# Mutating a minibinder against a bacterial nuclease

The target is a nuclease from a Gammaproteobacteria bacterium.

Target sequence: MLAKSIYKIEAVKNIYSGDDLILLLDLGHDGLYRLTRCRLVGVDAPSTFNNDNEEAINLKNFVSKALNSSSDAYVEVSSYLNNSWLVTLYTKDKETQAYISLNQVLINNGYVFNKRPR

Starting binder sequence: SREARRKAKEMIEALKRLDAWIEEQVKAYGKSAEMAERLKKSVFFRSLAFQAAGNSDAKEFERMAKEYVLRVLSQ

The two are predicted to dock like this:
């Protein structure tokens, strides 16, 4: 049996980097929401630990703008880990009604892992 | 890749330029601040679609976005 894995984003509570966020997720049961740390599957964003990292800050702000400009955004969960959920972020373009994967935008922009074990 | 990240940086800078340019055009056409905000949002989402499709040329996007905005403002 396949579990439901798609949740509406009710609010963006914090964005630590382009791939590490805290989201308030609507679990689909009237008034049941979960404050959830989310990591973007397939994405390796630079850290914002160093406030001089302009690239990291620009990417964080880009993701924030994408989520805040959409009235209709969702996560699709790949893994429910103890410390965070691994997710794909989707945002809906009101003009075209199409869903855009924010993960895919970041992947196409080169924010991917450099090295992988075999 | 470094090249992809460089083009991503160019796109972010183009979006900043487009925001400022949209404000100027909306004012020049005598349109509302609400129109400026709607156009900036629409251009941003068009950039997401452009990039999600695998396109990365910021100059090409900037040209296309300006054509779109002027078309809307001239209606």
């Amino acid at each position: 049996m396949l579990a439901k894995s798609i949740y509406k984003i009710e609010a963006v509570k914090n964005i630590y980097s382009g791939d590490d966020l805290i989201l308030l997720l609507d679990l689909g049961h009237d008034g049941l929401y979960r404050l959830t740390r989310c990591r973007l599957v397939g994405v390796d964003a630079p850290s914002t630990f160093n406030n001089d990292n302009e690239e990291a800050i620009n990417l964080k702000n880009f993701v924030s703008k994408a989520l805040n400009s959409s009235s209709d955004a969702y996560v699709e969960v790949s893994s429910y880990l103890n410390n965070s959920w691994l997710v794909t972020l989707y945002t809906k373009d009101k003009e075209t009604q199409a869903y855009i994967s924010l993960n895919q935008v970041l992947i196409n922009n080169g924010y991917v892992f450099n090295k992988r074990p075999r | 890749s470094r090249e992809a990240r460089r083009k991503a940086k160019e796109m972010i800078e183009a979006l900043k330029r487009l925001d400022a340019w949209i404000e100027e055009q909306v004012k020049a056409y005598g349109k509302s601040a609400e129109m400026a905000e709607r156009l900036k949002k629409s251009v941003f989402f068009r950039s997401l679609a452009f990039q999600a499709a695998g396109n990365s040329d910021a100059k090409e996007f900037e040209r296309m976005a300006k054509e779109y905005v002027l078309r809307v403002l001239s209606q």

All structures and binding effects here are a model's informed guesses, computed rather than measured.

## Around target Phe62 and Ile100

Ala8, on the binder's first helix, rests against target Asn109. How does predicted binding shift, if at all, with Ala8 to Met?

It shifts upward, and this candidate becomes the running best. Met8 also reaches target Phe62 and Tyr111, probably burying greasy surface that alanine leaves open. Nearby, binder Arg5 gains a salt bridge to target Glu55.

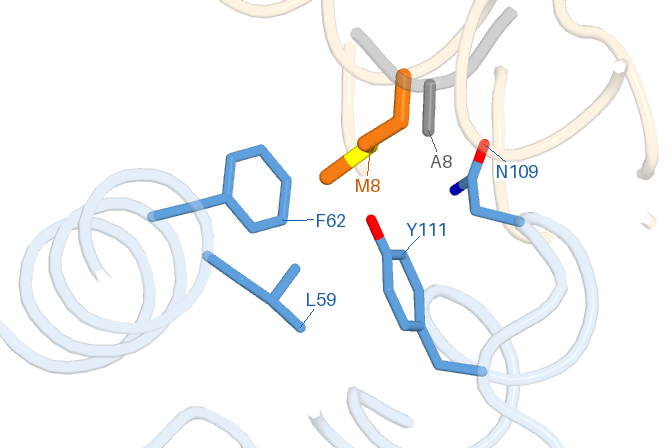
Ala8 to Met near target Phe62, Asn109 and Tyr111, with the old side chain gray, the new one orange and target residues blue. Dashes in these pictures mark polar contacts in a single prediction; the text goes by what most predictions agree on, which may be fewer bonds.

Phe45, on the binder's second helix, lies against target Thr91, Lys92, Asp93 and Ile100. Does Phe45 to Tyr, together with Met8 to Ile, give better predicted affinity than the running best has?

No, poorer affinity. Tyr45 adds hydrogen bonds to the target backbone at Asp93 and Ala98, but Ile8 falls short of target Phe62. That lost contact may outweigh the new bonds, though neither mutation is tested alone.

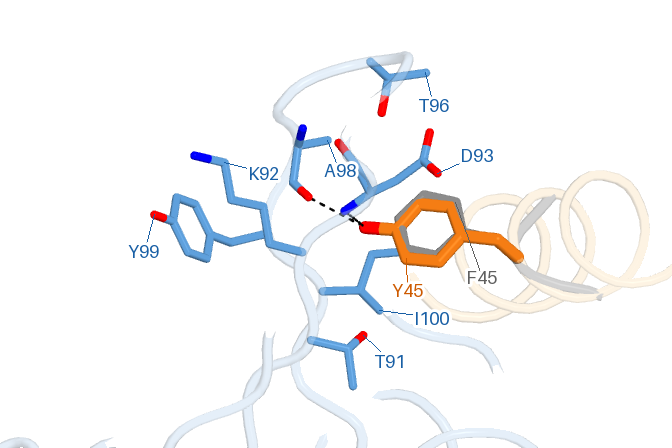
Phe45 to Tyr beside target Lys92, Asp93, Ala98 and Ile100.

Binder Ala52 makes only a backbone hydrogen bond with target Asn108, and Lys59, on the third helix, has no lasting contact. Claim: a candidate with Ala52 to Val and Lys59 to Glu binds about as well as the running best. True or false?

False; it is predicted to bind better, and both mutations are kept. Val52 retains the bond and settles against target Ile100, Gln104 and Val105. This hydrophobic packing is the likelier cause, although Glu59, still out of contact, could help indirectly.

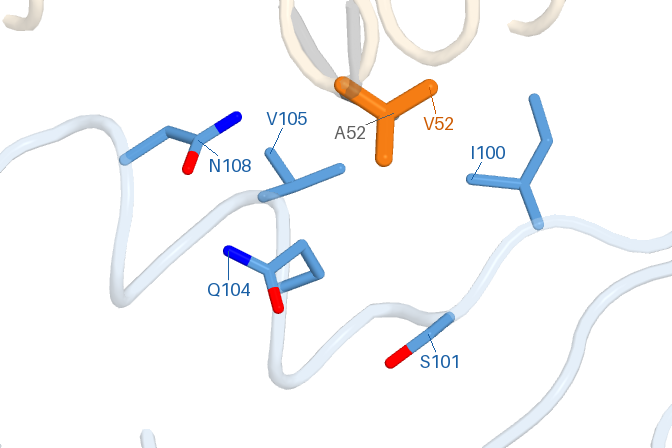
Ala52 to Val among target Ile100, Gln104, Val105 and Asn108.

Besides pairing with target Glu55, binder Arg5 hydrogen-bonds to the backbone of target Gly110 and leans on Tyr111. Does a candidate with Arg5 to His and Val52 to Ile lose affinity?

Yes, predicted affinity is lost. Ile52 keeps valine's partners, while His5 replaces the salt bridge with an ordinary hydrogen bond. Mostly uncharged histidine is plausibly a weaker match for glutamate.

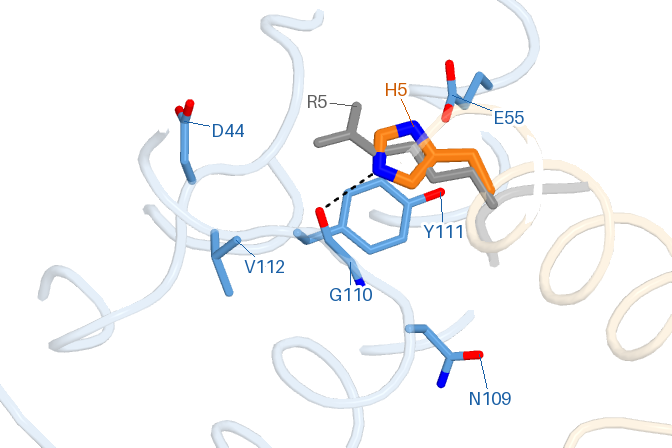
Arg5 to His near target Glu55, Gly110 and Tyr111.

## Binder positions 44 and 45

Binder Leu15 only grazes target Phe62, while Phe45 covers the target's Thr91–Asp93 stretch and Ile100. Is a candidate with Leu15 to Phe and Phe45 to Lys predicted to bind more strongly?

No, it appears to bind more weakly. Phe15 does engage target Phe62, but Lys45 trades the whole patch for target Ser69. A charged side chain probably suits this partly hydrophobic surface poorly.

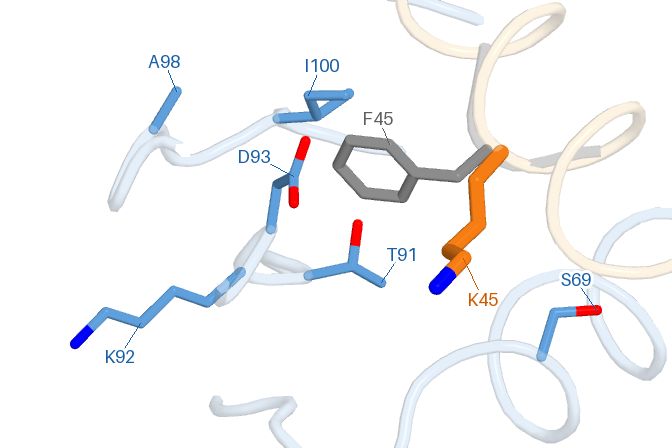
Phe45 to Lys near target Ser69, Thr91, Asp93 and Ile100.

Would you expect Phe45 to Trp alone, on that same patch, to destabilise the complex?

No, modelled stability stays about the same, and the running best stands. Trp45 holds target Lys92, Asp93 and Ile100 and exchanges Thr91 for Ala98. The larger ring seems to fit without adding anything useful.

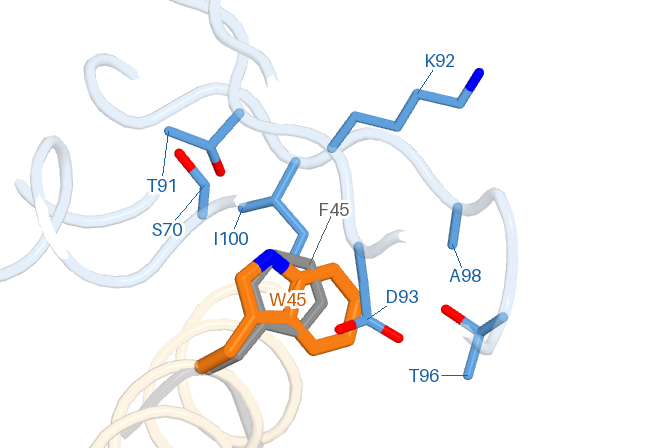
Phe45 to Trp beside target Lys92, Asp93, Ala98 and Ile100.

Binder Phe44 spans target Phe62, Lys65, Ala66 and Ser69, and binder Tyr68 hydrogen-bonds to target Glu95. How does predicted binding shift with Phe44 to Leu plus Tyr68 to Phe?

It hardly shifts, and neither mutation is kept. Leu44 touches only target Lys65, and Phe68 lets go of the target. Binder Leu15 and Leu48 gain contacts with target Phe62 and Val105, respectively, which may compensate.

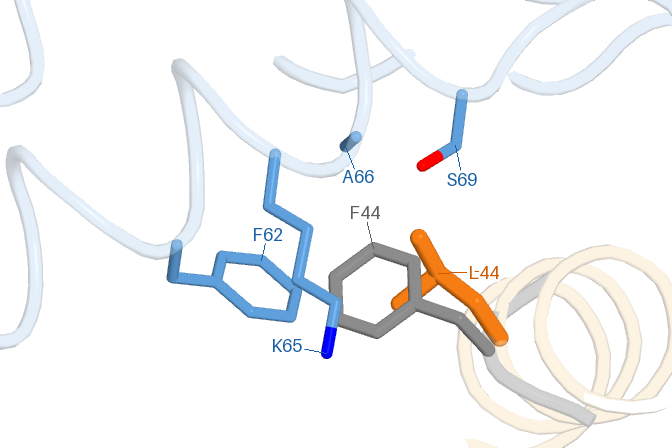
Phe44 to Leu facing target Phe62, Lys65, Ala66 and Ser69.

Binder Met8 meets target Phe62, Asn109 and Tyr111, and Phe45 still sits by target Thr91–Asp93 and Ile100. Do Met8 to Phe and Phe45 to Met improve on the running best?

Yes, predicted affinity is better, and both are carried forward. Phe8 adds target Leu59, apparently filling the hydrophobic pocket more completely. Met45 keeps target Thr91 and Asp93 but moves from Lys92 and Ile100 to Ser69 and Ser70. The credit cannot be divided between the two.

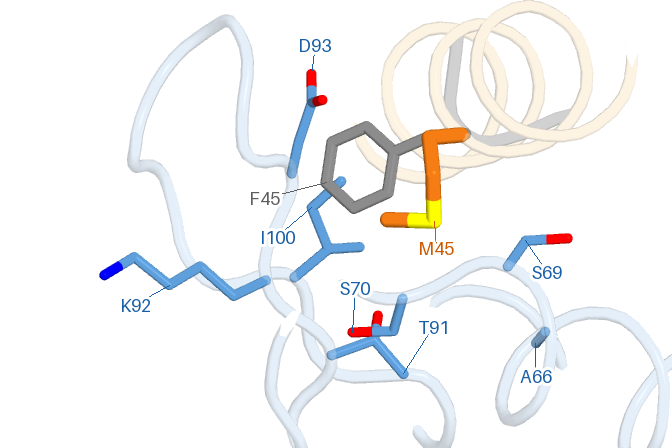
Phe45 to Met near target Ser69, Ser70, Thr91 and Asp93.

## The first helix, near target Glu55 and Tyr111

Binder Arg5 bonds with target Glu55 and Gly110, and Val52 nestles against target Ile100, Gln104 and Val105. Claim: Arg5 to Phe with Val52 to Thr leaves binding about equal. True or false?

False; the candidate is predicted to bind far worse. Phe5 rests on target Gly110 and Tyr111 but makes neither polar bond. Thr52, valine's polar look-alike, retains only the backbone bond. Both losses probably count.

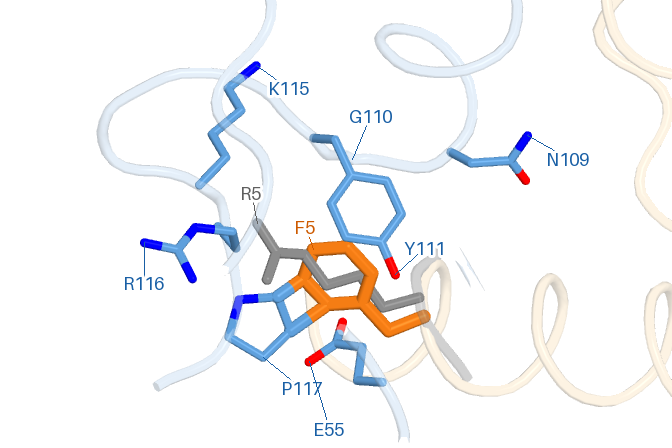
Arg5 to Phe near target Glu55, Gly110 and Tyr111.

Binder Phe8 fills the pocket by target Leu59 and Phe62, while Lys9 just brushes target Glu54. Does a candidate with Phe8 to Tyr and Lys9 to Tyr lose affinity?

Yes, a great deal of predicted affinity is lost. Tyr8 keeps the same neighbours and Tyr9 hydrogen-bonds to target Glu55, so these contacts do not explain the drop. Burying a hydroxyl at position 8 may be costly, as may removing a positive charge beside target glutamates.

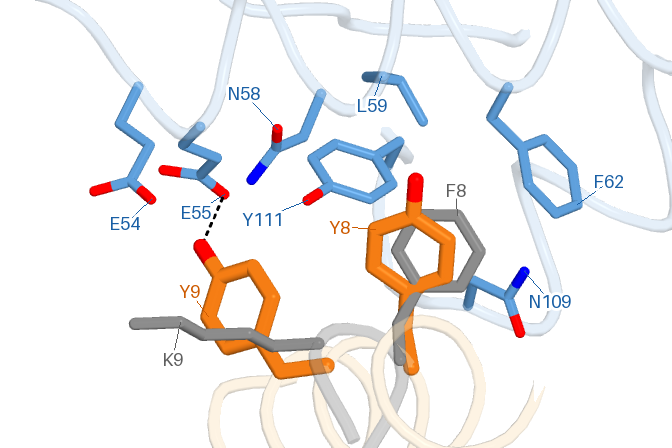
Phe8 to Tyr and Lys9 to Tyr near target Glu54, Glu55, Leu59 and Phe62.

Binder Arg5 links target Glu55, Gly110 and Tyr111, and Phe44 lies along the target helix bearing Phe62 and Lys65. Is a candidate with Arg5 to Ala and Phe44 to Leu predicted to bind more strongly?

No, it appears to bind far more weakly. Ala5 scarcely reaches the target, and Leu44 again meets only target Lys65. Since Leu44 was tolerated in an earlier pairing, suspicion falls mainly on losing arginine.

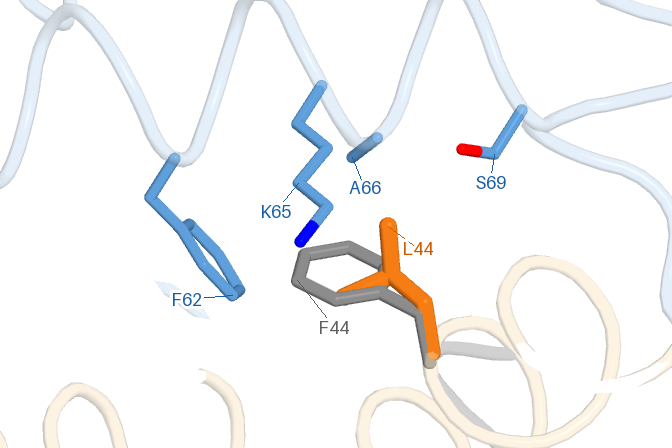
Phe44 to Leu alongside target Phe62, Lys65, Ala66 and Ser69.

Binder Arg5 offers a positive charge to target Glu55, and Leu15 skims target Phe62. Would you expect Arg5 to Glu with Leu15 to Met to destabilise the complex?

Yes, the modelled complex is greatly destabilised. Glu5 finds a salt bridge with target Lys115 but sits close to the like-charged Glu55, and Met15 makes no lasting contact. Repulsion and the loss of arginine's bonds are the likely causes.

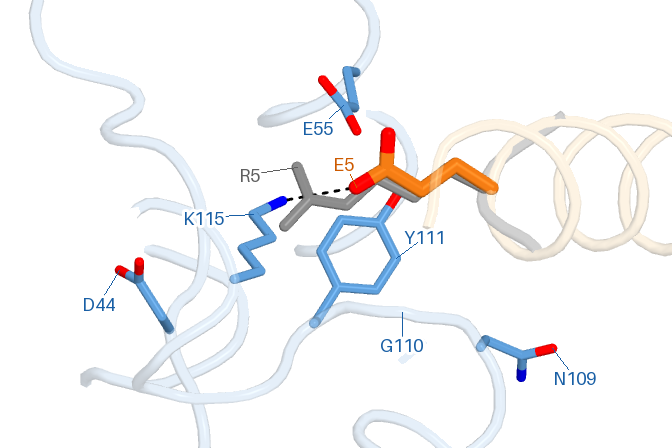
Arg5 to Glu near target Asp44, Glu55 and Lys115.

Binder Phe8 touches target Leu59, Phe62, Asn109 and Tyr111. How does predicted binding shift with Phe8 to Trp alone?

It shifts downward. Trp8 keeps those partners and adds target Asn58, while binder Ile12 moves from Asn58 to Phe62. The double ring is perhaps too bulky for the pocket and disturbs its neighbours.

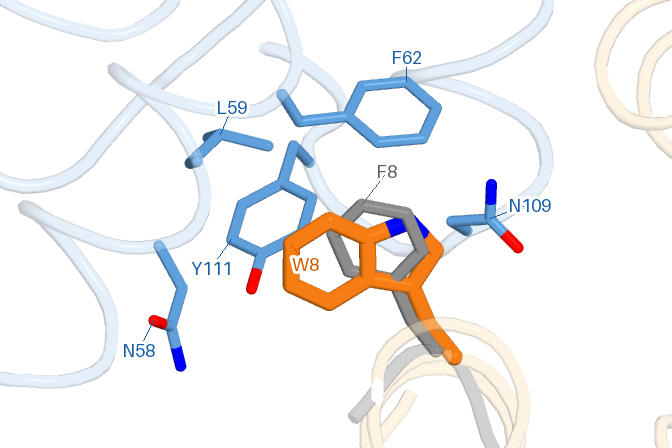
Phe8 to Trp among target Asn58, Leu59, Phe62 and Tyr111.

Binder Phe8 occupies that pocket, and Lys41 lies against target Ser69. Does Phe8 to His with Lys41 to Leu give better affinity than the running best has?

No, far poorer predicted affinity. Leu41 still touches target Ser69. His8 hydrogen-bonds to target Asn109 but loses Leu59 and Tyr111, suggesting that a small polar ring cannot replace hydrophobic packing here.

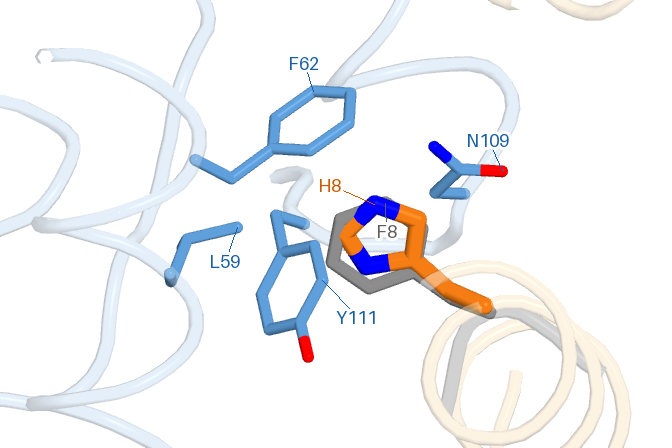
Phe8 to His among target Leu59, Phe62, Asn109 and Tyr111.

## Around target Lys65 and Glu95

Binder Phe44 covers target Phe62, Lys65, Ala66 and Ser69, and Tyr68 bonds with target Glu95. Claim: Phe44 to Met with Tyr68 to Phe leaves binding about equal. True or false?

True, the predictions are about equal, and the running best stays. Flexible Met44 reproduces the ring's contacts. Binder Phe68 and Ser42 are both left without hydrogen bonds to target Glu95, which suggests those bonds contribute little.

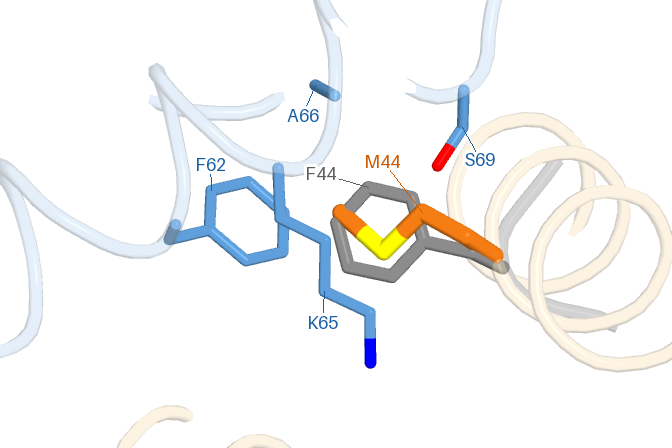
Phe44 to Met against target Phe62, Lys65, Ala66 and Ser69.

Binder Arg46 forms a salt bridge with target Glu95, and Val52 sits on the target's Ile100–Val105 patch. Does a candidate with Arg46 to Leu and Val52 to Phe lose affinity?

No, predicted affinity is preserved, though neither mutation is adopted. Phe52 keeps valine's partners, while Leu46 gives up the bridge. The patch seems to accept a larger hydrophobe, and target Glu95 again looks dispensable.

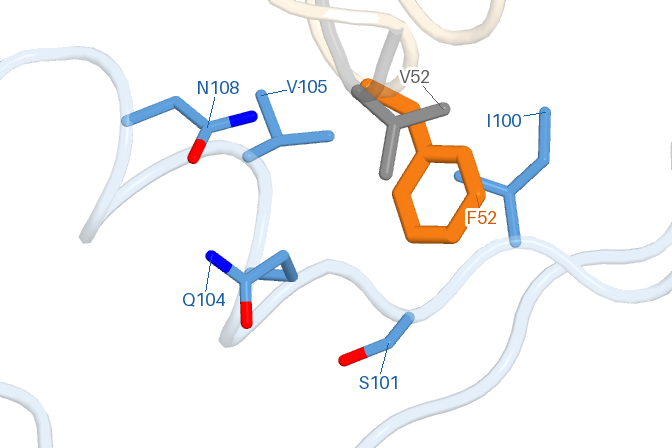
Val52 to Phe beside target Ile100, Gln104, Val105 and Asn108.

Binder Ala4 touches target Asn109, and Phe44 lies over target Phe62 and Ala66. Is a candidate with Ala4 to Val and Phe44 to His predicted to bind more strongly?

No, it appears to bind more weakly. Both new residues keep the old partners, so the contacts give no explanation. Histidine may be too polar here, or valine may strain the first helix.

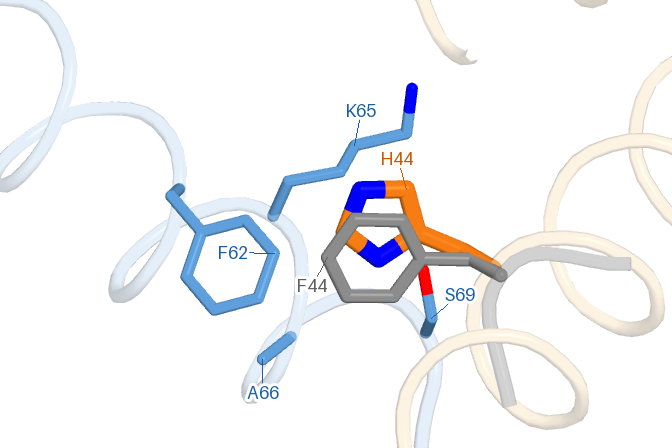
Phe44 to His facing target Phe62, Lys65, Ala66 and Ser69.

Binder Phe8 and Phe44 both press on target Phe62. Would you expect Phe8 to Tyr with Phe44 to Tyr to destabilise the complex?

Yes, the modelled complex is strongly destabilised. Both rings keep their partners, and Tyr44 adds a hydrogen bond to the backbone of target Phe62. Both candidates with Tyr8 fare badly, which points to its hydroxyl without proving it responsible.

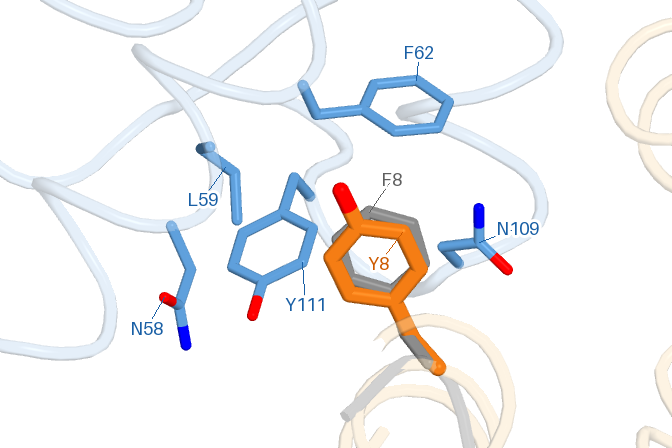
Phe8 to Tyr among target Leu59, Phe62, Asn109 and Tyr111.

## What this target wants

The best design overall carries Ala8 to Phe, Phe45 to Met, Ala52 to Val and Lys59 to Glu, and is predicted to bind far better than the starting binder.

Final binder sequence: SREARRKFKEMIEALKRLDAWIEEQVKAYGKSAEMAERLKKSVFMRSLAFQVAGNSDAEEFERMAKEYVLRVLSQ

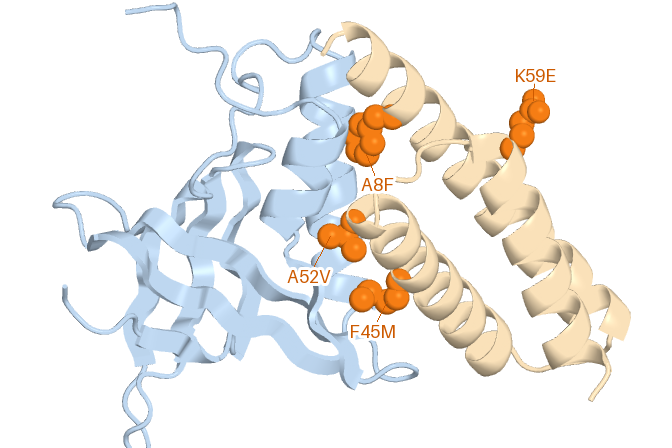
The final complex, with the target pale blue, the binder pale orange and the side chains that differ from the start as orange spheres.

On the binder's first helix, the predictions favor arginine at position 5, bridging target Glu55 and Gly110, and phenylalanine at 8, filling the pocket of target Leu59, Phe62 and Tyr111. Every candidate that replaces Arg5 is predicted to bind worse, as is every one that swaps Phe8 for a bulkier or more polar ring.

On the second helix, they favor hydrophobic side chains: phenylalanine or methionine at 44, methionine or an aromatic at 45, and valine or phenylalanine at 52. Polar replacements such as His44, Lys45 and Thr52 look best avoided, though each is tested only in a pair. Bonds to target Glu95 appear optional, and extra hydrogen bonds do not seem to repay lost hydrophobic packing.